User: I have a nanobody designed against an L,D-transpeptidase from Gammaproteobacteria.

Target: MKKTLSVLVKMSLFLSASSLAIPLDAAQSKHPKHHKSSVSASIPAEGRKVFIFNPRSLNWSIYGANGKLVRSGKAVGGKGYCPDVKRACRTPVGAYAIYHKEGPHFISSKYPLPRGGASMPWAMFFYKGFAIHGSNEMPGHHASHGCIRVYPNDARWMSGTLPVGTKVVVKSY

Starting design: DVQLQASGGGSVQAGGSLRLSCVASQNIDNLNAMGWYRQVPGSQRERVALIIGDQTYYAGSVEGRFTISRDNAKNSIYLQMNNLKPEDSAVYYCRADTITPYWGQGTQVTVSS

Folding the sequences together gives this model.
């Protein structure tokens, strides 16, 4: 006798409005807004390997001597202003070449100020004291004093792959 | 094609000082890594000091005693060597790292006990 039809209209079904939960980490993911698919599959052949840093896309790409894309990944460059040195510190726009390489344990003698000691594994210098090097500090924005940061495993691979004389292109911010 | 000419070697007693000079035939404002190396007969050349931009690096055996510097107006780098030891005796060479690396001729440093 008697089904209790007391419909609990107070059902927490409205809490399943968690369907309104926007993925919180979409903007803060370790995959920044930049996507590898924005990288060209080829460039005009240069007869040597080419490393390209794109500051707008926060990426690097490497092309073979034939101009075909070999690999790409995340890069972080110099920020617009460095308060500790009180000047602009963007990675200089231009075309260069790797002229000097260091090993896995290389350390900055300058940064952090005043004593240095920041790790610069696999540093590949291309212009003045600017280098491509490995870093564990890879935020979704430019953060260096002008060096091009890449992930440590990418830097190790690059060091074994990019000879002295490899072209380095820094695109516009 | 860069030519480098090293000078300033000589003989000193232990605890003494010497200043080596390396003059380049081209303007050194162009941001090469430049350095000092030394060689004892029968051994490989070893890097003693390096300057890259405004940053300097030293072999552990000379840190605190040797100072590398650059004077762009004179197209030169220097090695100030203080508190010299007999084991610092060697032929010293300067080097410029470009796409094609260049070596200077050596200058002899002899430190007697």
């Amino acid at each position: 006798m008697k089904k209790t039809l007391s419909v609990l209209v107070k059902m927490s079904l409205f809490l399943s409005a968690s369907s309104l939960a926007i993925p919180l980490d979409a903007a803060q993911s370790k995959h920044p807004k930049h996507h590898k698919s924005s990288v060209s599959a080829s460039i005009p052949a240069e007869g040597r390997k080419v490393f390209i840093f794109n500051p707008r896309s926060l990426n690097w790409s490497i092309y073979g001597a034939n101009g075909k894309l070999v690999r790409s990944g995340k890069a972080v460059g110099g920020k617009g202003y460095c308060p500790d040195v009180k000047r602009a510190c963007r990675t200089p726009v231009g075309a260069y070449a790797i002229y000097h390489k260091e090993g896995p344990h290389f350390i900055s003698s300058k940064y952090p100020l005043p004593r240095g000691g920041a790790s610069m594994p696999w540093a590949m210098f291309f212009y003045k004291g600017f280098a491509i090097h490995g870093s564990n500090e890879m935020p979704g924005h430019h953060a260096s004093h002008g060096c091009i940061r890449v992930y440590p495993n990418d830097a190790r691979w690059m060091s074994g792959t990019l000879p002295v004389g490899t072209k380095v292109v820094v695109k516009s911010y | 094609d860069v030519q480098l000419q090293a000078s300033g070697g000589g003989s000193v007693q232990a605890g003494g000082s010497l200043r080596l000079s390396c003059v380049a035939s081209q303007n050194i404002d162009n941001l090469n890594a430049m350095g000092w190396y030394r060689q004892v007969p029968g051994s490989q050349r070893e890097r003693v000091a390096l300057i890259i931009g405004d940053q300097t690096y030293y072999a552990g055996s000379v840190e605190g005693r040797f100072t590398i510097s650059r004077d762009n107006a004179k197209n030169s780098i220097y090695l100030q060597m203080n508190n010299l030891k007999p084991e610092d005796s060697a032929v010293y060479y300067c080097r410029a790292d470009t796409i094609t690396p260049y070596w200077g001729q050596g200058t002899q440093v002899t430190v007697s006990s």

How does it sit on the target?

Model: All structures and binding effects discussed here are computed, not measured. Numbering is sequential along each chain, with no antibody scheme.

In the binder's CDR2, Asp54 through Tyr57 lie along the target loop from Phe106 to Lys110, while Leu50 and Ile52 meet target His100 and Phe125. Ala33 in CDR1 rests on target Tyr99. In CDR3, Asp97 hydrogen-bonds to target His100, and Ile99 touches target Ala97 and Gly165. Framework Arg47 forms a salt bridge with target Glu102. This design is the first reference, the running best on which each variant is built and judged.

User: What do A33I and Q55L do together? Ala33 touches target Tyr99, while Gln55 hydrogen-bonds to target Ser108 and the Ser109 backbone and leans on Lys110.

Model: The variant underperforms in silico. Leu55 keeps target Lys110 but cannot make glutamine's hydrogen bonds. Ile33 reaches target His100 as well as Tyr99, while binder Leu50 and Asp97 lose His100. The added packing probably fails to repay the lost polar contacts.

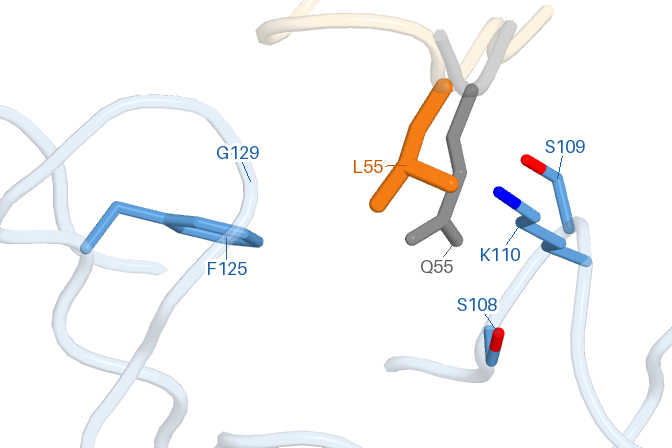
Q55L, with the old side chain gray, the new one orange, and target residues including Ser108, Ser109 and Lys110 blue. In every panel, a dashed line is a polar contact in that particular model; only those that persist from model to model count as bonds in the text.

User: And M34V with Y57K? Met34 has no lasting target contact, and Tyr57 lies against target Phe106, Ser108 and Ser109.

Model: The predicted effect is negative. Lys57 keeps target Phe106 and forms a salt bridge with Glu102, but leaves both serines. A broad ring may suit this loop better than a flexible charged chain, though the substitutions are not tested separately.

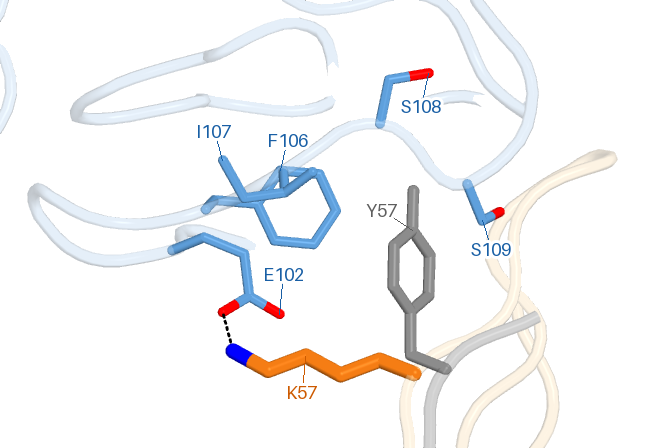
Y57K beside target Glu102, Phe106, Ser108 and Ser109.

User: What about Q55M alone, replacing the glutamine that contacts target Ser108, Ser109 and Lys110?

Model: It is expected to enhance affinity, and this variant becomes the reference. Met55 nestles against target Lys110, Phe125 and Gly129, and binder Tyr57 gains a hydrogen bond to the target's Ser109 backbone. The benefit may come from nonpolar packing, or from freeing that backbone for the tyrosine.

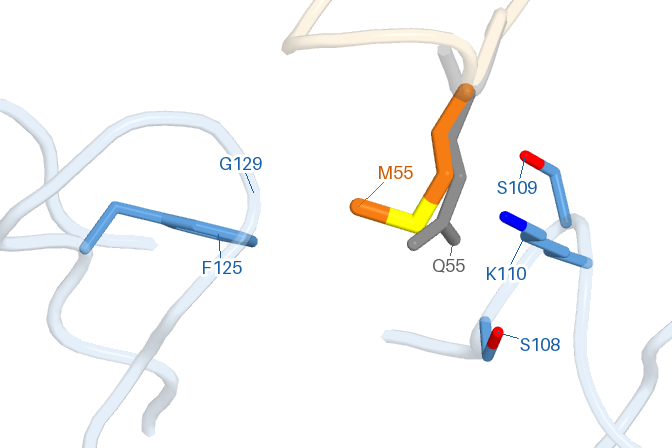
Q55M among target Ser109, Lys110, Phe125 and Gly129.

User: How does M34V fare with D97L? Met34 makes no stable contact, while Asp97 hydrogen-bonds to target His100.

Model: The pair outperforms in silico, so both join Q55M in the reference. Leu97 lies against target Tyr99 and His100, binder Asn32 gains target Tyr127, and Val34 stays out of the interface. Covering two rings with leucine plausibly beats holding a charge beside them, but Val34 could contribute indirectly.

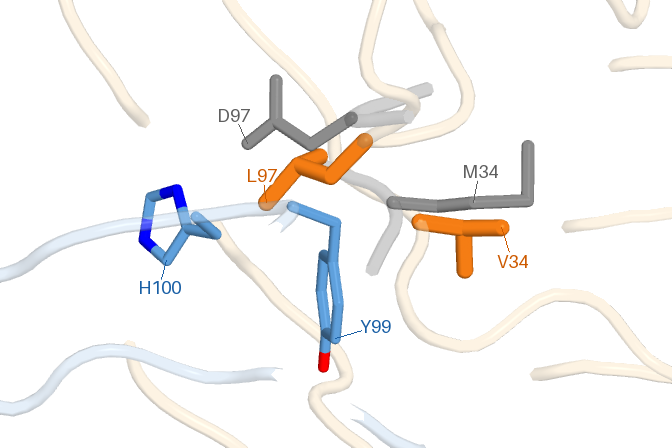
D97L and M34V, with target Tyr99 and His100.

User: Met55 now touches target Lys110 and Phe125. What happens with M55W?

Model: A large predicted loss. Trp55 keeps target Lys110 but trades Phe125 for Tyr111 and Met120. Binder Tyr57 loses the hydrogen bonds it makes in the reference to the backbone of target Ile107 and Ser109. The bulky indole probably pushes CDR2 out of position.

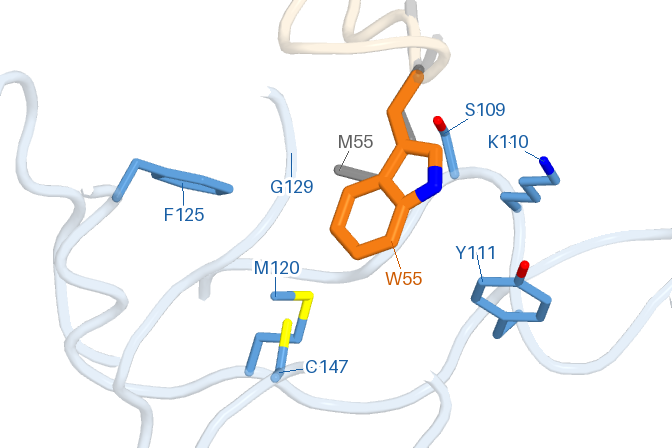
M55W with target Lys110, Tyr111, Met120 and Phe125.

User: What about G53L with I99T? Gly53 grazes target Lys128 and Gly129, and binder Ile99 now sits on target Val164 and Gly165.

Model: The predicted effect is strongly negative. Leu53 presses on target Lys128 and Gly129, and Thr99 meets target Tyr99 and Gly165, but binder Asn32, Ala33 and Asp54 all lose packing. A side chain at 53 may crowd the loop, although this pair alone cannot assign the cause.

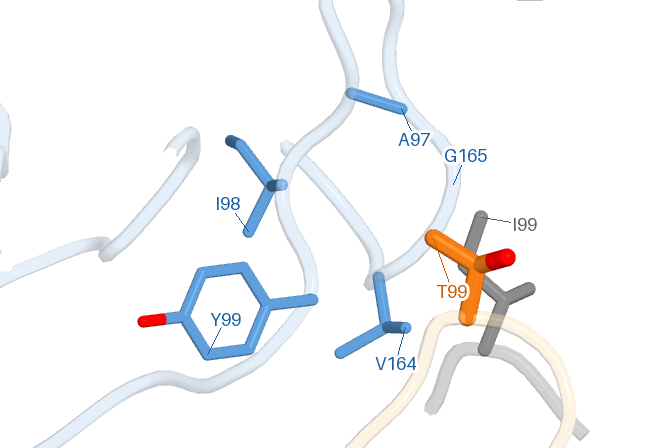
I99T near target Tyr99, Val164 and Gly165.

User: And A33Q with I99S? Ala33 rests on target Tyr99, and Ile99 on target Val164 and Gly165.

Model: This variant underperforms by a wide margin in silico. Gln33 only brushes target Tyr99 and His100, and Ser99 holds no steady contact. New backbone hydrogen bonds from CDR1 to target Tyr99 and Lys128 apparently cannot replace the nonpolar packing.

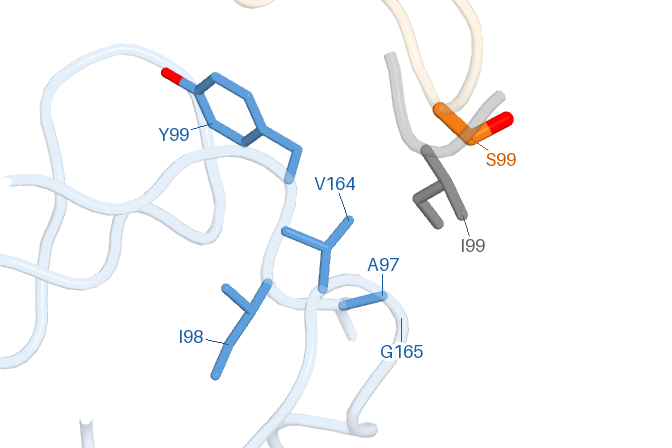
I99S near target Ala97, Val164 and Gly165.

User: Consider N32R with I99L. Asn32 fits against target Tyr99, Tyr127 and Lys128 and bonds to the Lys128 backbone; Ile99 touches target Val164 and Gly165.

Model: They are expected to reduce affinity sharply. Arg32 retains only target Tyr99, and Leu99 hardly reaches target Val164. Arginine may be too long for the backbone bond and unwelcome beside a lysine, while leucine's different branching may fit less well.

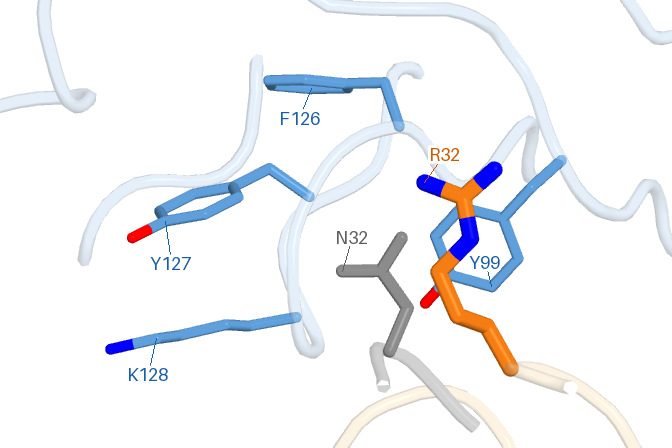
N32R with target Tyr99, Tyr127 and Lys128.

User: What of I52Y with G53S? Ile52 contacts target Phe125, and Gly53 skims target Lys128 and Gly129.

Model: The predicted loss is large. Tyr52 keeps target Phe125, adds Phe106 and hydrogen-bonds to His100 and Glu102, while Ser53 remains marginal. Binder Tyr57, however, loses its bonds to the target backbone. The new contacts seem to come at the cost of CDR2's seating.

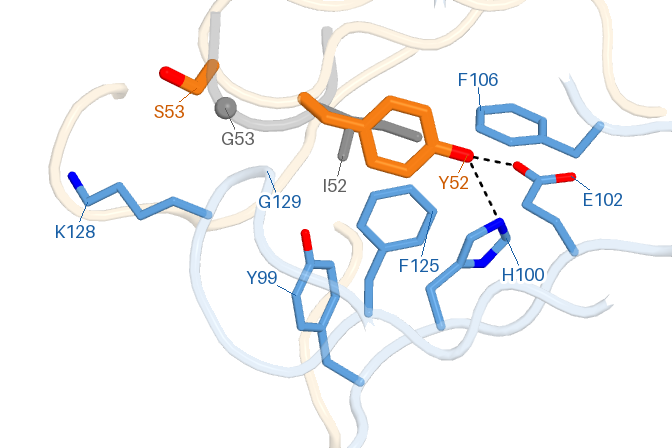
I52Y and G53S with target His100, Glu102, Phe125 and Lys128.

User: How about N32D with M55E? Asn32 engages target Tyr99, Tyr127 and Lys128, and Met55 target Lys110 and Phe125.

Model: In silico, the pair underperforms. Asp32 preserves the asparagine's contacts. Glu55 hydrogen-bonds to target Ser108, Ser109 and the Lys110 backbone, while binder Tyr57 loses its backbone bonds. Glutamate may compete with tyrosine for the loop, and either new charge could be costly to strip of water.

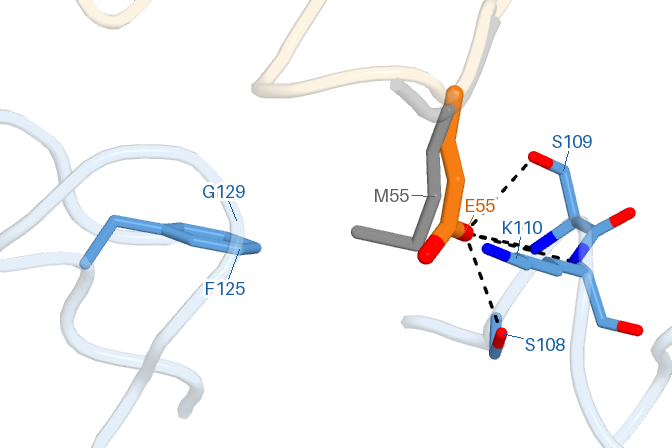
M55E beside target Ser108, Ser109 and Lys110.

User: Binder Ile28 has no persistent target contact. What does I28L do?

Model: The predicted effect is neutral, and the reference stays. Leu28 also makes no steady contact, which probably explains why this conservative substitution matters so little.

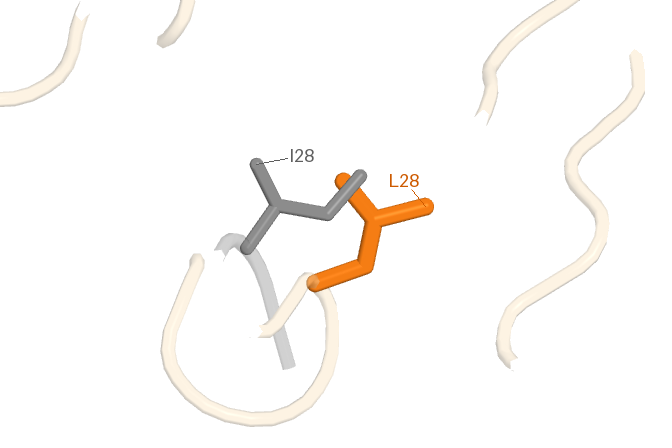
I28L, with no target residue near enough to draw.

User: And I99T by itself, changing the residue on target Val164 and Gly165?

Model: Predicted affinity is about unchanged, so Ile99 stays. Thr99 keeps both contacts and adds target Tyr99, perhaps because it branches at the beta carbon as isoleucine does. This points to G53L, alone or in combination, as the source of their earlier joint loss.

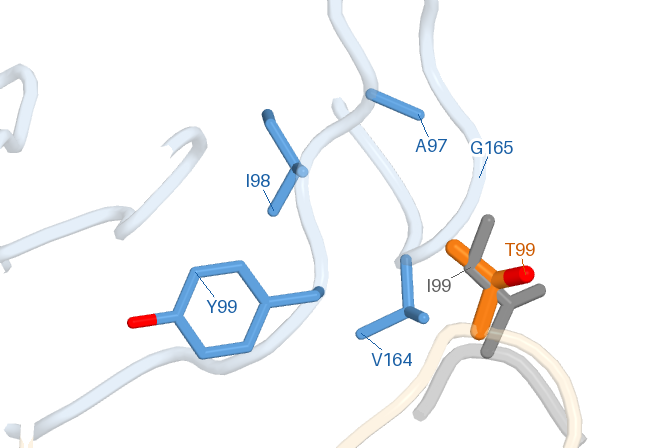
I99T with target Tyr99, Val164 and Gly165.

User: What about M55D with Y57S? Met55 touches target Lys110 and Phe125; Tyr57 covers target Phe106 and Ser109 and bonds to the Ile107 and Ser109 backbone.

Model: That gives a predicted loss. Asp55 hydrogen-bonds along target Ser108 to Lys110, but Ser57 scarcely reaches target Glu102 and Phe106. Serine is probably too short to supply either tyrosine's packing or its hydrogen bonds.

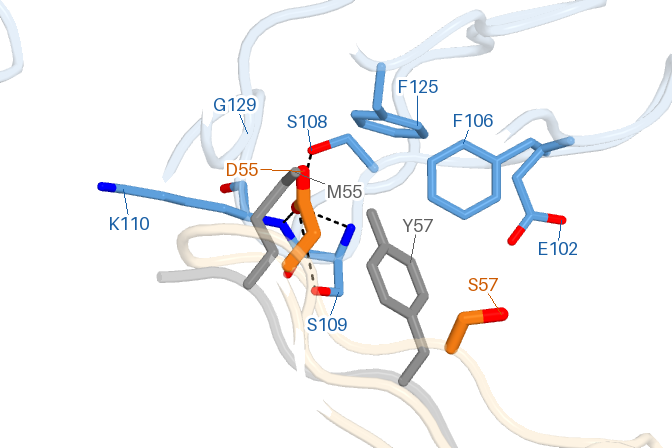
M55D and Y57S with target Phe106, Ser108, Ser109 and Lys110.

User: And D54I with M55V? Asp54 forms a salt bridge with target Lys110, and Met55 lies against that lysine and target Phe125.

Model: The pair is expected to reduce affinity. Ile54 only grazes the lysine, Val55 touches target Ser109 and Lys110, and binder Tyr57 loses its backbone bonds. Both the missing charge pair and the disturbed tyrosine may contribute.

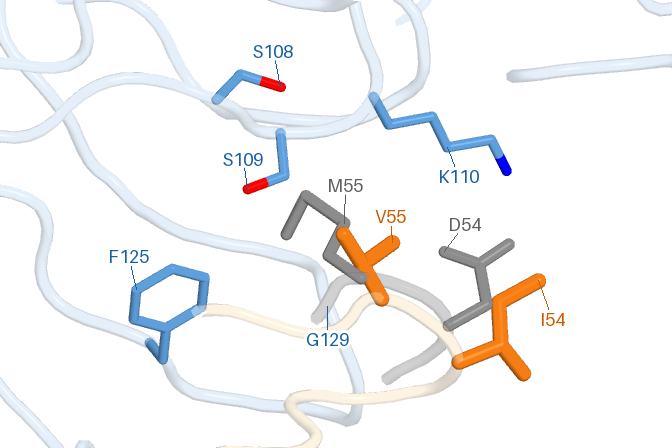
M55V and D54I near target Ser109, Lys110 and Phe125.

User: Leu50 now has only glancing contact with target His100 and Glu102. What does L50Y give?

Model: A negative predicted effect. Tyr50 finds no stable partner, and binder Ile99 picks up target Tyr99. The contacts do not explain this loss.

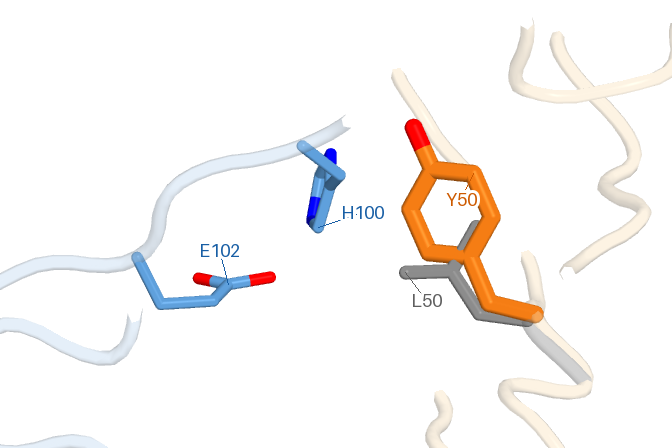
L50Y with target His100 and Glu102.

User: How do A33Y and Y57M fare? Ala33 sits on target Tyr99, and Tyr57 holds target Phe106, Ile107 and Ser109.

Model: They underperform heavily in silico. Tyr33 meets target His100 instead of Tyr99, and Met57 keeps only target Phe106. Binder Asn32, Met55 and Ile99 also lose contacts. Crowding at 33 may compound the missing hydrogen bonds at 57.

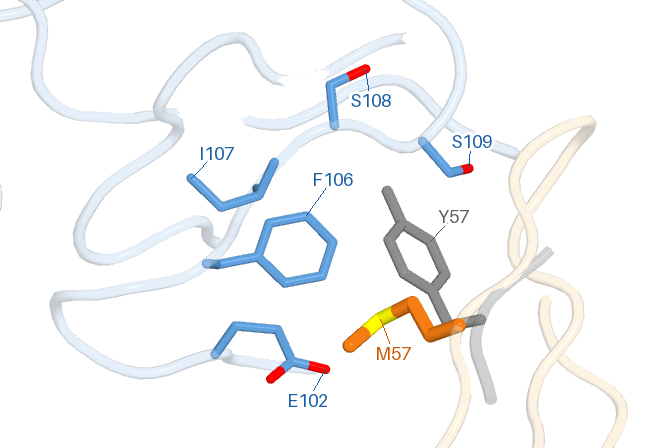
Y57M beside target Phe106, Ile107 and Ser109.

User: What about M55G, at the side chain touching target Lys110 and Phe125?

Model: Little change is predicted, and the reference keeps Met55. Gly55 merely brushes target Ser109. Binder Tyr57 loses its bond to target Ile107 but keeps the one to Ser109 and gains packing on Ser108. Methionine's packing therefore looks dispensable, and its earlier gain may owe more to letting the tyrosine reach that backbone.

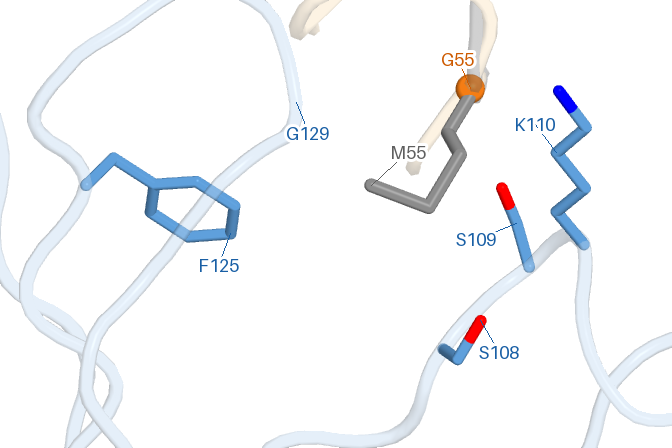
M55G among target Ser108, Ser109, Lys110 and Phe125.

User: Which design comes out best overall?

Model: The one carrying M34V, Q55M and D97L. It far outperforms the start in silico, and its interface is modelled with confidence.

Final design: DVQLQASGGGSVQAGGSLRLSCVASQNIDNLNAVGWYRQVPGSQRERVALIIGDMTYYAGSVEGRFTISRDNAKNSIYLQMNNLKPEDSAVYYCRALTITPYWGQGTQVTVSS

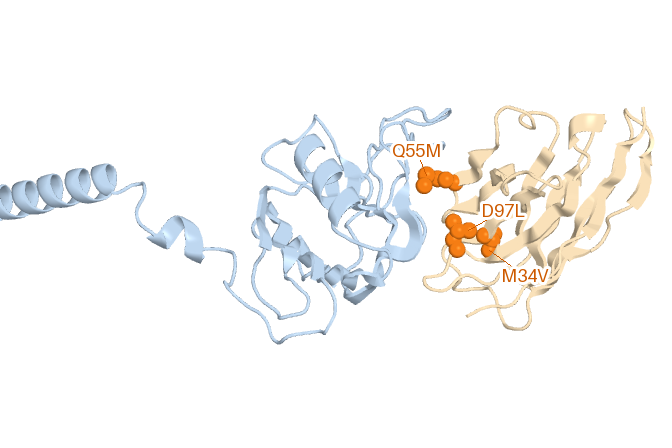
The final complex, with the target pale blue, the binder pale orange, and the M34V, Q55M and D97L side chains as orange spheres.

User: So what does this target want from a binder?

Model: The predictions favor a CDR2 seated along the target's Phe106 to Lys110 loop. Binder Tyr57 supplies a ring and hydrogen bonds to the target backbone, Thr56 bonds through its own backbone to target Ser109, and Ile52 covers target Phe125. Binder Asp54 and Arg47 offer opposite charges to target Lys110 and Glu102. At binder position 55, methionine or glycine does best, probably by leaving Tyr57 its bond to target Ser109. Tryptophan is strongly disfavored there, and the variants carrying an acid there lose too.

Around target Tyr99 and His100, the favored design uses a short polar Asn32, a small Ala33 and a nonpolar Leu97, whose gain is shared with Val34. Binder position 99 accepts beta-branched isoleucine or threonine against target Val164 and Gly165.

The predictions argue against larger side chains at binder positions 32, 33, 50, 52 and 53, although only position 50 is tested alone. They also warn against adding contacts at the expense of Tyr57's hold on the target backbone.